# Side-chain replacements in a nanobody against ribonuclease P protein component 1

The target is ribonuclease P protein component 1 from Methanomicrobiales, possibly a single domain of it: MITPGNICRHELIGLKAAVERSTNPSQVGISGIVADETKNMLVIFSGDRLKAVQKKGAVFRMHLPDDTLVRVDGSVLVAQPEKRISMRIRKPR

The starting binder is a nanobody (VHH): ELQLVESGGGLVQAGGSLTVSCAASGDISRYVWLGWSRQAPGKERELVAEIPSSGKIDYADTVKGRFTISRDNAKNTLYLQMNSLKPEDTAMYYCAAIRILSSGRAEIHWGQGTQVTVSG

Here is the predicted structure of the unmutated complex.
């Protein structure tokens, strides 16, 4: 069954993403394909490894399927699933 | 389309051992990454073990020394040998594979999962 939290995760998986800013400086510049997502983590396939990045405290640069670039505050991705899903469903760029 | 089918799950006593398998419908050598993740009831999915195409095999800290990931390219099969099992290892176990498409984008495939239940 698709849920608000589930549908958000499906929309992010497969997208190109990069960590533009982070409170953990060692994670800045991690870039690749979103392979998985949990409540608190975005999992990026970077180089040849999976790297888990805490959503809170990070800003991601993501490519939508049409190569439109968006900047996403990671704390918004942790926010209530219904609010997050409304935002993303209406902005496919 | 690539299909991944897990098998070998079941019920096992704490301290016991179990091997789960993942059969791929295509040539496993075409994947740049292979791995196992698990999801316990009410919990988020977590990576357990990974084999990067050019990198060192790695494990989650919670399973290091107890679990071994391996692959058999001739059989197009990925394995996870699980020893010294604990009730905390109870989860649905999923294999996953990543390949790079001709466009340069990655394609990510997940299996349907096999249940491992550790009692005691």
């Amino acid at each position: 069954m698709i849920t608000p939290g589930n549908i958000c995760r499906h929309e992010l998986i497969g997208l190109k993403a990069a960590v533009e800013r982070s409170t953990n400086p060692s994670q800045v510049g991690i870039s690749g394909i979103v392979a998985d997502e949990t409540k608190n983590m975005l999992v990026i396939f970077s180089g040849d490894r999976l790297k888990a990045v805490q959503k809170k405290g990070a800003v991601f640069r993501m490519h939508l399927p049409d190569d439109t670039l968006v900047r996403v505050d990671g704390s918004v991705l942790v926010a209530q699933p219904e609010k997050r899903i409304s935002m993303r469903i209406r902005k496919p760029r | 389309e690539l299909q991944l089918v897990e098998s070998g799950g079941g019920l096992v006593q704490a301290g016991g051992s179990l091997t789960v398998s993942c059969a791929a419908s295509g040539d496993i050598s075409r994947y740049v990454w292979l791995g196992w993740s698990r999801q316990a009831p009410g919990k988020e999915r977590e990576l357990v073990a990974e084999i990067p195409s050019s990198g060192k095999i790695d494990y989650a800290d919670t399973v290091k020394g107890r679990f071994t990931i391996s692959r058999d390219n001739a059989k197009n099969t990925l394995y996870l040998q699980m020893n010294s099992l604990k009730p905390e290892d109870t989860a649905m176990y999923y294999c996953a594979a990543i390949r790079i498409l001709s466009s340069g984008r990655a394609e990510i495939h997940w299996g349907q999962g096999t249940q491992v239940t550790v009692s005691g």

The site combines strands and loops. The target's strands present nonpolar I33, A35, F45 and L50 alongside charged D36 and R49, while its loops supply T38, K39 and D48. In the starting complex, binder V32 and W33 of CDR1 and I98 of CDR3 gather around target F45, CDR2 follows the target from D48 to L50, and framework residues also take part. Numbering is sequential along each chain and follows no antibody convention.

All structures and outcomes are computed rather than measured, each effect coming from a comparison of predicted interfaces. Every design is made from the best one so far, called the incumbent, and judged against it.

## I98->N

When I98->N is applied, binding to the target is expected to weaken. The CDR3 isoleucine rests against target F45, whereas the asparagine design has no reliably predicted pose. A polar amide is probably a poor partner for the phenyl ring. The starting design remains the incumbent.

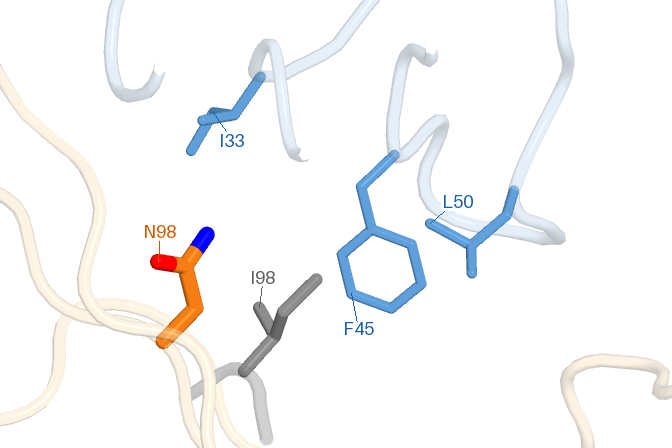
I98->N with target I33, F45 and L50, showing the old side chain in gray, the new one in orange and target residues in blue. Dashes in these pictures mark polar contacts in a single prediction; the text goes by what most predictions agree on, which may be fewer bonds.

## W33->Y

W33->Y merits a look because it impairs predicted binding. In CDR1, W33 lies against both F45 and L50 of the target. Tyrosine is still aromatic, but its smaller ring may not span the pair, although the modelled complex is too uncertain to confirm this. W33 stays.

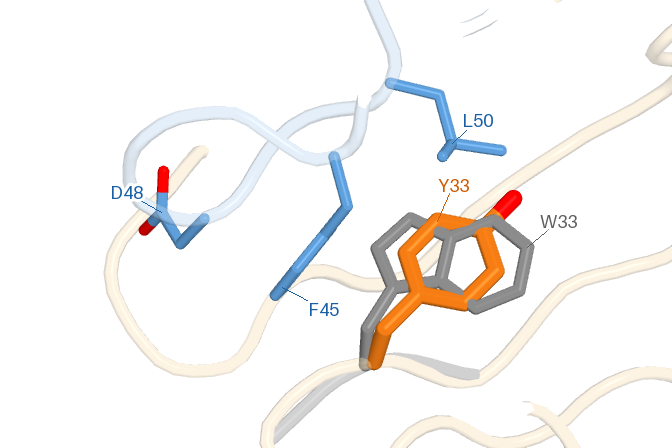
W33->Y laid onto the incumbent's pose, with target F45, D48 and L50.

## I108->V

With I108->V applied, predicted binding is enhanced. Isoleucine at this CDR3 position touches target A35; valine keeps that contact and also meets target I13. Nearby, framework W110 gains a hydrogen bond to the backbone of target A35. Removing one carbon plausibly lets this part of the binder settle closer while staying nonpolar. This design becomes the incumbent.

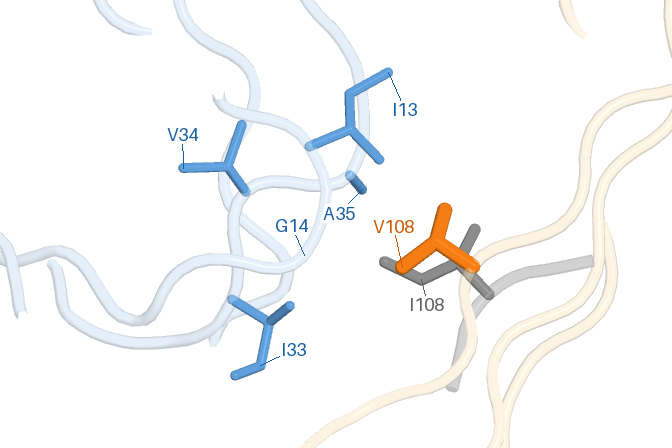
I108->V with target I13, G14, I33, V34 and A35.

## P52->H

For P52->H, the predicted outcome is a loss of affinity. The CDR2 proline sits against target D48, and histidine extends the contact to target R49. Binder S53 gains a hydrogen bond to D48, but binder S54 loses its own, and the salt bridge from binder E50 to R49 disappears. The larger ring seems to disturb more than it adds, and P52 is retained.

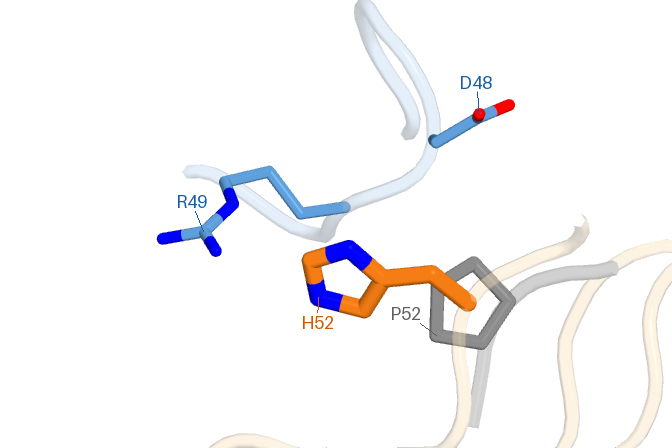
P52->H with target D48 and R49.

## K56->W

K56->W is predicted to make a far worse binder. K56, in CDR2, uses its backbone to hydrogen-bond with target R49. Tryptophan could in principle do the same, yet the design cannot be placed on the target with confidence. Its bulky ring may prevent the close approach that the bond requires. The incumbent is unchanged.

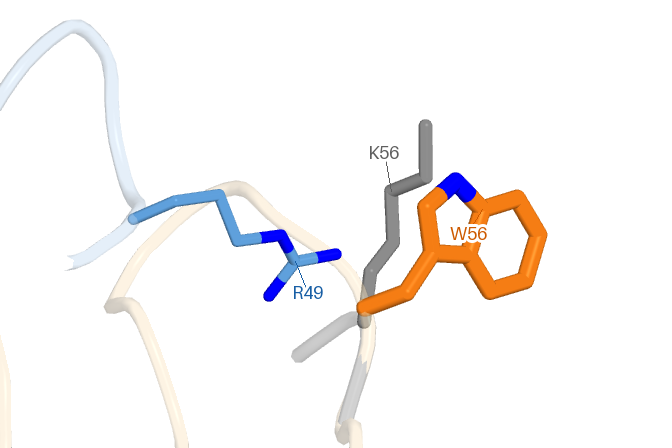
K56->W superimposed on the incumbent's pose, with target R49.

## P52->W

When P52->W is applied, the modelled association weakens sharply. Proline's contact with target D48 gives way to a complex with no dependable arrangement. An indole is probably too large for the place where CDR2 meets this target loop, so proline stays.

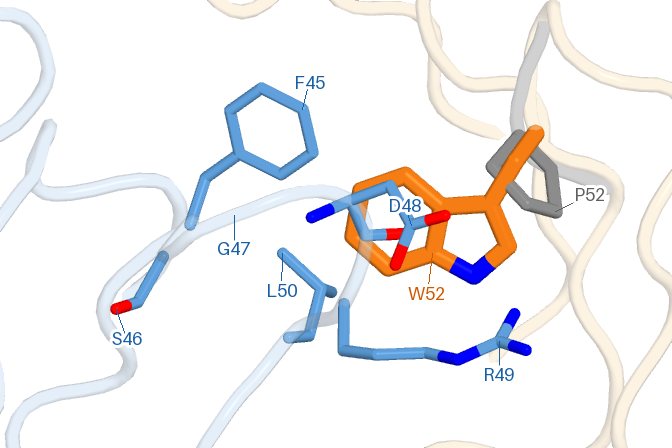
P52->W laid onto the incumbent's pose, with the target stretch from F45 to L50.

## V108->F

V108->F is instructive because it lowers predicted affinity. Phenylalanine still touches target A35 but exchanges target I13 for I33, and binder W110 loses its hydrogen bond to the A35 backbone. The ring suits a nonpolar surface chemically, but its size may hold the neighbouring framework away. V108 is kept.

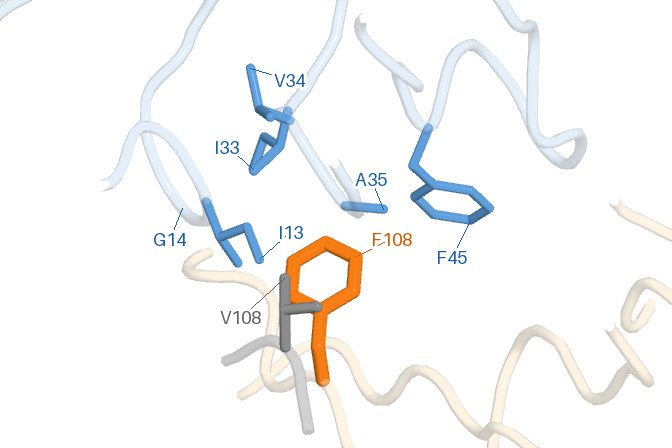
V108->F with target I13, I33, A35 and their neighbours.

## W33->M

With W33->M in place, predicted binding is greatly reduced. Tryptophan covers target F45 and L50, while methionine yields no trustworthy pose. Taken with the tyrosine design, this suggests that neither hydrophobicity nor aromaticity alone is enough, and that the broad, rigid face of the indole matters. The incumbent stands.

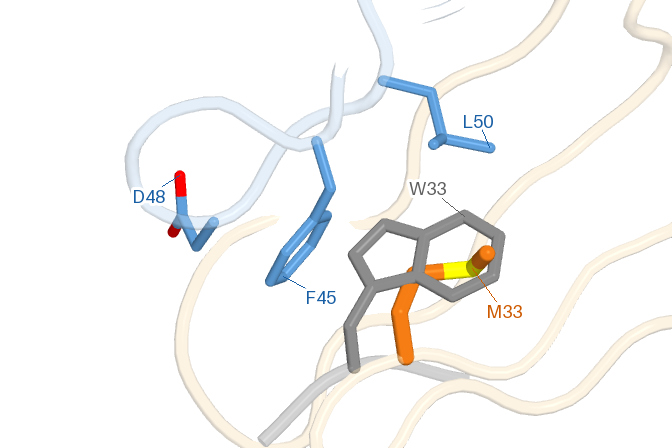
W33->M with target F45, D48 and L50.

## I98->L

The prediction for I98->L is a large loss of affinity. Leucine matches isoleucine in size and nonpolar character but branches one carbon farther from the backbone. Where isoleucine meets target F45, the leucine model is too uncertain to assign contacts. Shape therefore appears to count as well as hydrophobicity, and I98 remains.

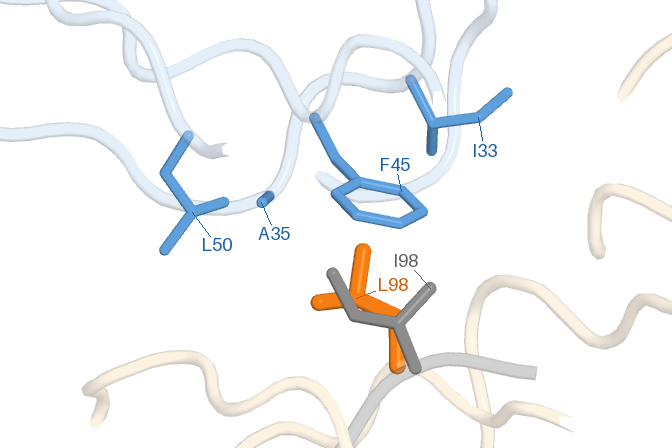
I98->L with target I33, A35, F45 and L50.

## D58->K

D58->K is predicted to give a better binder. The CDR2 aspartate only grazes target R49, whereas lysine lies against it. This brings positive charges close together, so charge alone would suggest the opposite result. Packing by the long lysine chain may outweigh the repulsion, though the contacts do not settle the matter. The new incumbent carries K58 along with V108.

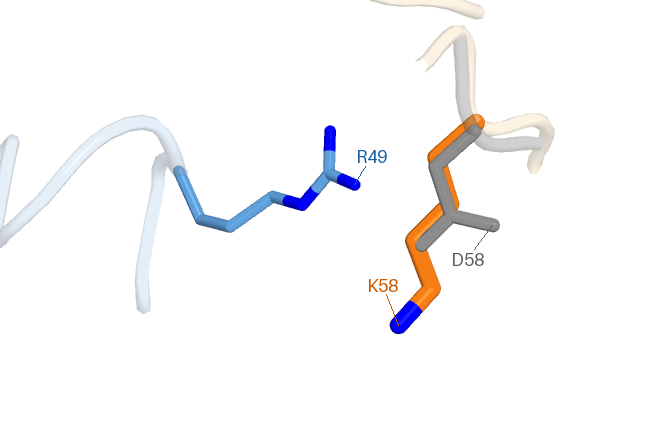
D58->K with target R49.

## P52->T

Once P52->T is applied, binding is expected to weaken. Threonine touches target D48 just as proline does, but the hydrogen bonds from binder S54 to D48 and from the binder's K56 backbone to target R49 are lost. Proline's ring restricts the backbone and probably holds these neighbours in position. The replacement is dropped.

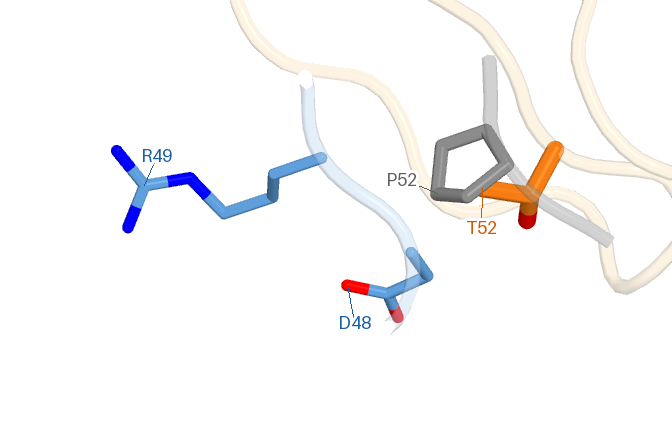
P52->T with target D48 and R49.

## P52->W with K58 present

P52->W deserves a second look because it severely impairs predicted binding in the current incumbent too. Proline rests on target D48, and tryptophan again leaves the binder without a convincing placement. Lysine elsewhere in CDR2 apparently does not relieve the presumed crowding, and P52 stays.

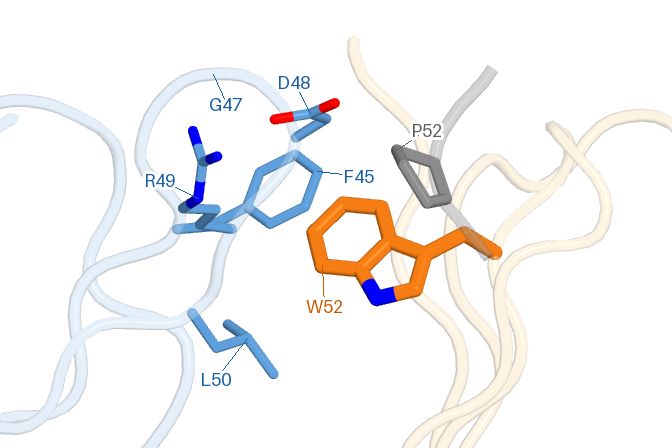
P52->W with target F45, G47, D48, R49 and L50.

## R99->K

With R99->K applied, predicted binding is roughly maintained. Although this CDR3 position adjoins binder I98, neither arginine nor lysine makes a persistent contact with the target. Exchanging one positive side chain for another presumably leaves the interface undisturbed. The incumbent keeps R99.

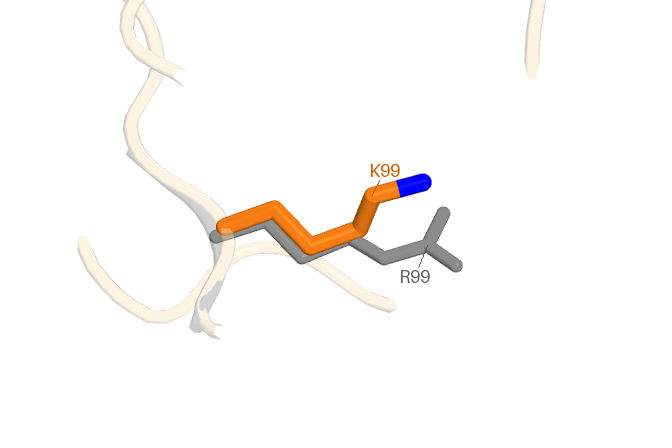
R99->K, with no target residue near enough to be drawn.

## I98->D

For I98->D, the computed outcome is a steep fall in affinity. The isoleucine that leans on target F45 is removed, and no reliable complex emerges. Burying a carboxylate against a nonpolar ring would cost it its bound water with little in return, which probably compounds the change of shape. I98 is retained.

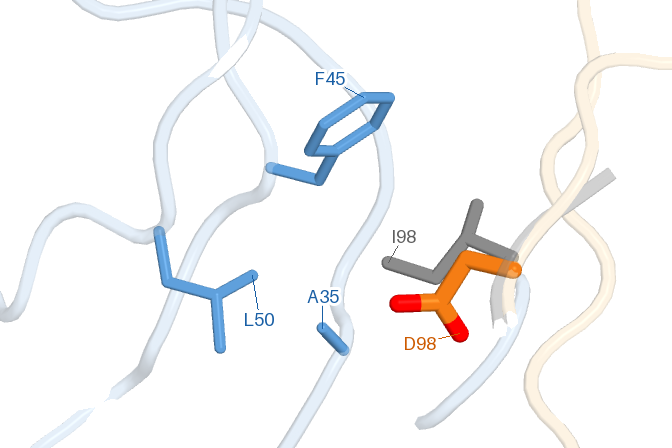
I98->D laid onto the incumbent's pose, with target A35, F45 and L50.

## V108->Y

V108->Y is expected to make a much poorer binder. Tyrosine keeps valine's contact with target A35 but not that with target I13. Binder W110 loses its bond to the A35 backbone, and binder K58 no longer lies against target R49. As with phenylalanine, bulk is the likely cause, here with effects reaching as far as CDR2. Valine stays.

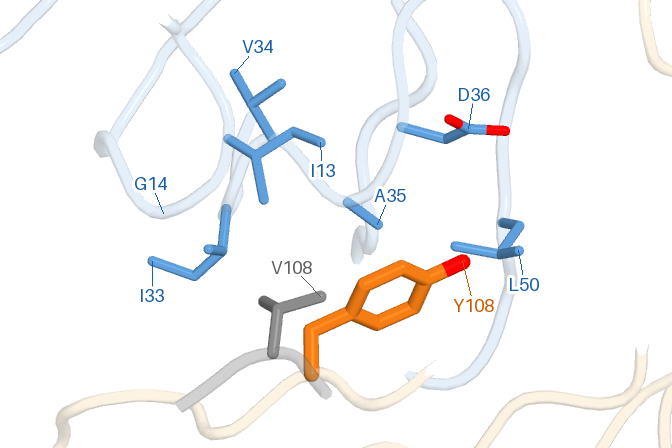
V108->Y with target I13, A35, D36 and surrounding residues.

## I57->W

When I57->W is applied, the predicted hold on the target weakens. The CDR2 isoleucine only brushes target R49, and tryptophan finds no lasting contact. So small a difference does not explain the result, though an effect on loop shape is possible. The incumbent is unchanged.

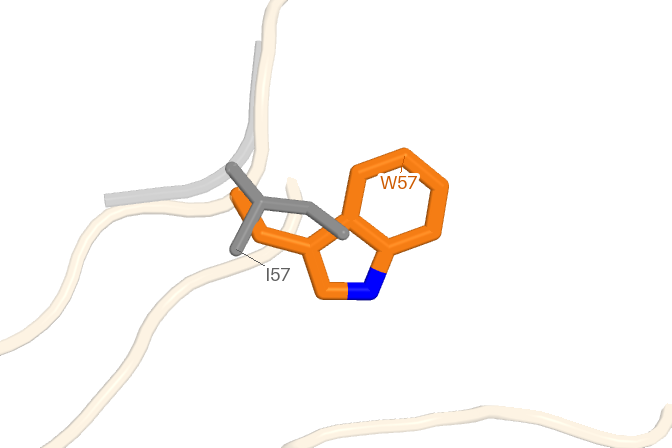
I57->W, with no target residue close enough to appear.

## A106->G

A106->G is worth examining because it improves predicted binding. The CDR3 alanine touches target I33, whereas glycine forms a backbone-to-backbone hydrogen bond with target G14. Binder I100 meanwhile comes to rest on target I33 and F45. Losing the methyl group probably gives the loop the room or flexibility to sit differently. G106 joins K58 and V108 in the incumbent.

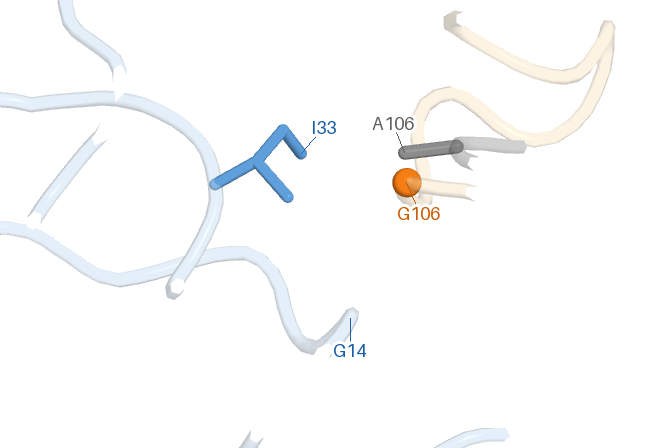
A106->G with target G14 and I33.

## I100->F

With I100->F in place, binding is predicted to stay about the same. Isoleucine and phenylalanine both contact target I33 and F45 from this CDR3 position. There seems to be room for either nonpolar shape, with no clear benefit from the ring, and I100 is kept.

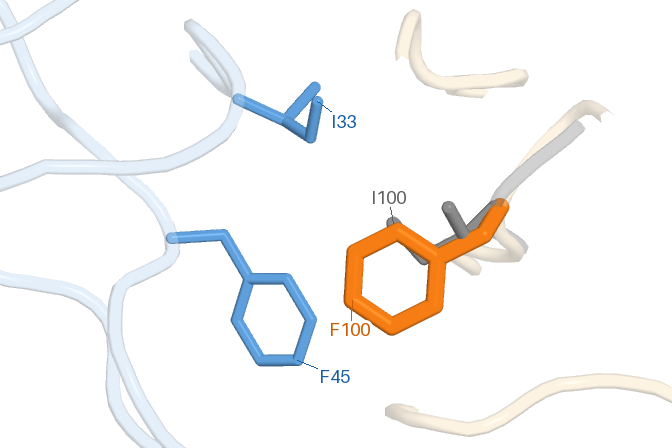
I100->F with target I33 and F45.

## The final design: D58->K/A106->G/I108->V

The best design of the series has this sequence: ELQLVESGGGLVQAGGSLTVSCAASGDISRYVWLGWSRQAPGKERELVAEIPSSGKIKYADTVKGRFTISRDNAKNTLYLQMNSLKPEDTAMYYCAAIRILSSGRGEVHWGQGTQVTVSG

It is predicted to bind far better than the starting nanobody, and its interface is modelled with confidence.

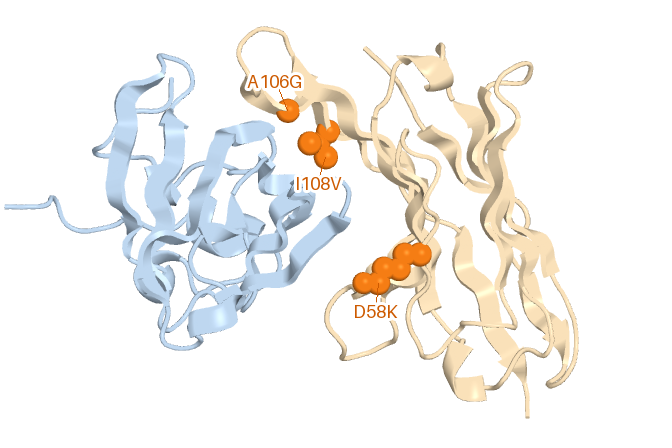
The whole final complex, with the target in pale blue, the binder in pale orange and the replacements D58->K/A106->G/I108->V as orange spheres.

## What this target wants from a binder

The predictions favor a closely fitted nonpolar cluster around target F45 and L50, supplied by binder V32, W33, L47, I98 and I100. Position 33 does best with tryptophan's broad ring and position 98 with isoleucine, where even leucine fares badly. Position 100 is more tolerant, accepting isoleucine or phenylalanine.

Near target I13, G14 and A35, they favor small CDR3 residues that permit hydrogen bonds to the target's backbone. Glycine at 106 bonds to G14 itself, and valine at 108 accompanies the bond from binder W110 to A35. In the final model the framework extends this surface, with binder R45 forming a salt bridge to target D36 and binder E44 hydrogen-bonding to target T38 and N40, although no replacement tests these positions.

Along target D48 and R49, the favored CDR2 has proline at 52, with hydrogen bonds from S54 and the K56 backbone. Lysine is preferred to aspartate at 58 despite the target's nearby positive charge. The predictions argue against aromatic bulk at binder positions 52, 56, 57 and 108, polar or differently branched residues at 98, and smaller substitutes for W33.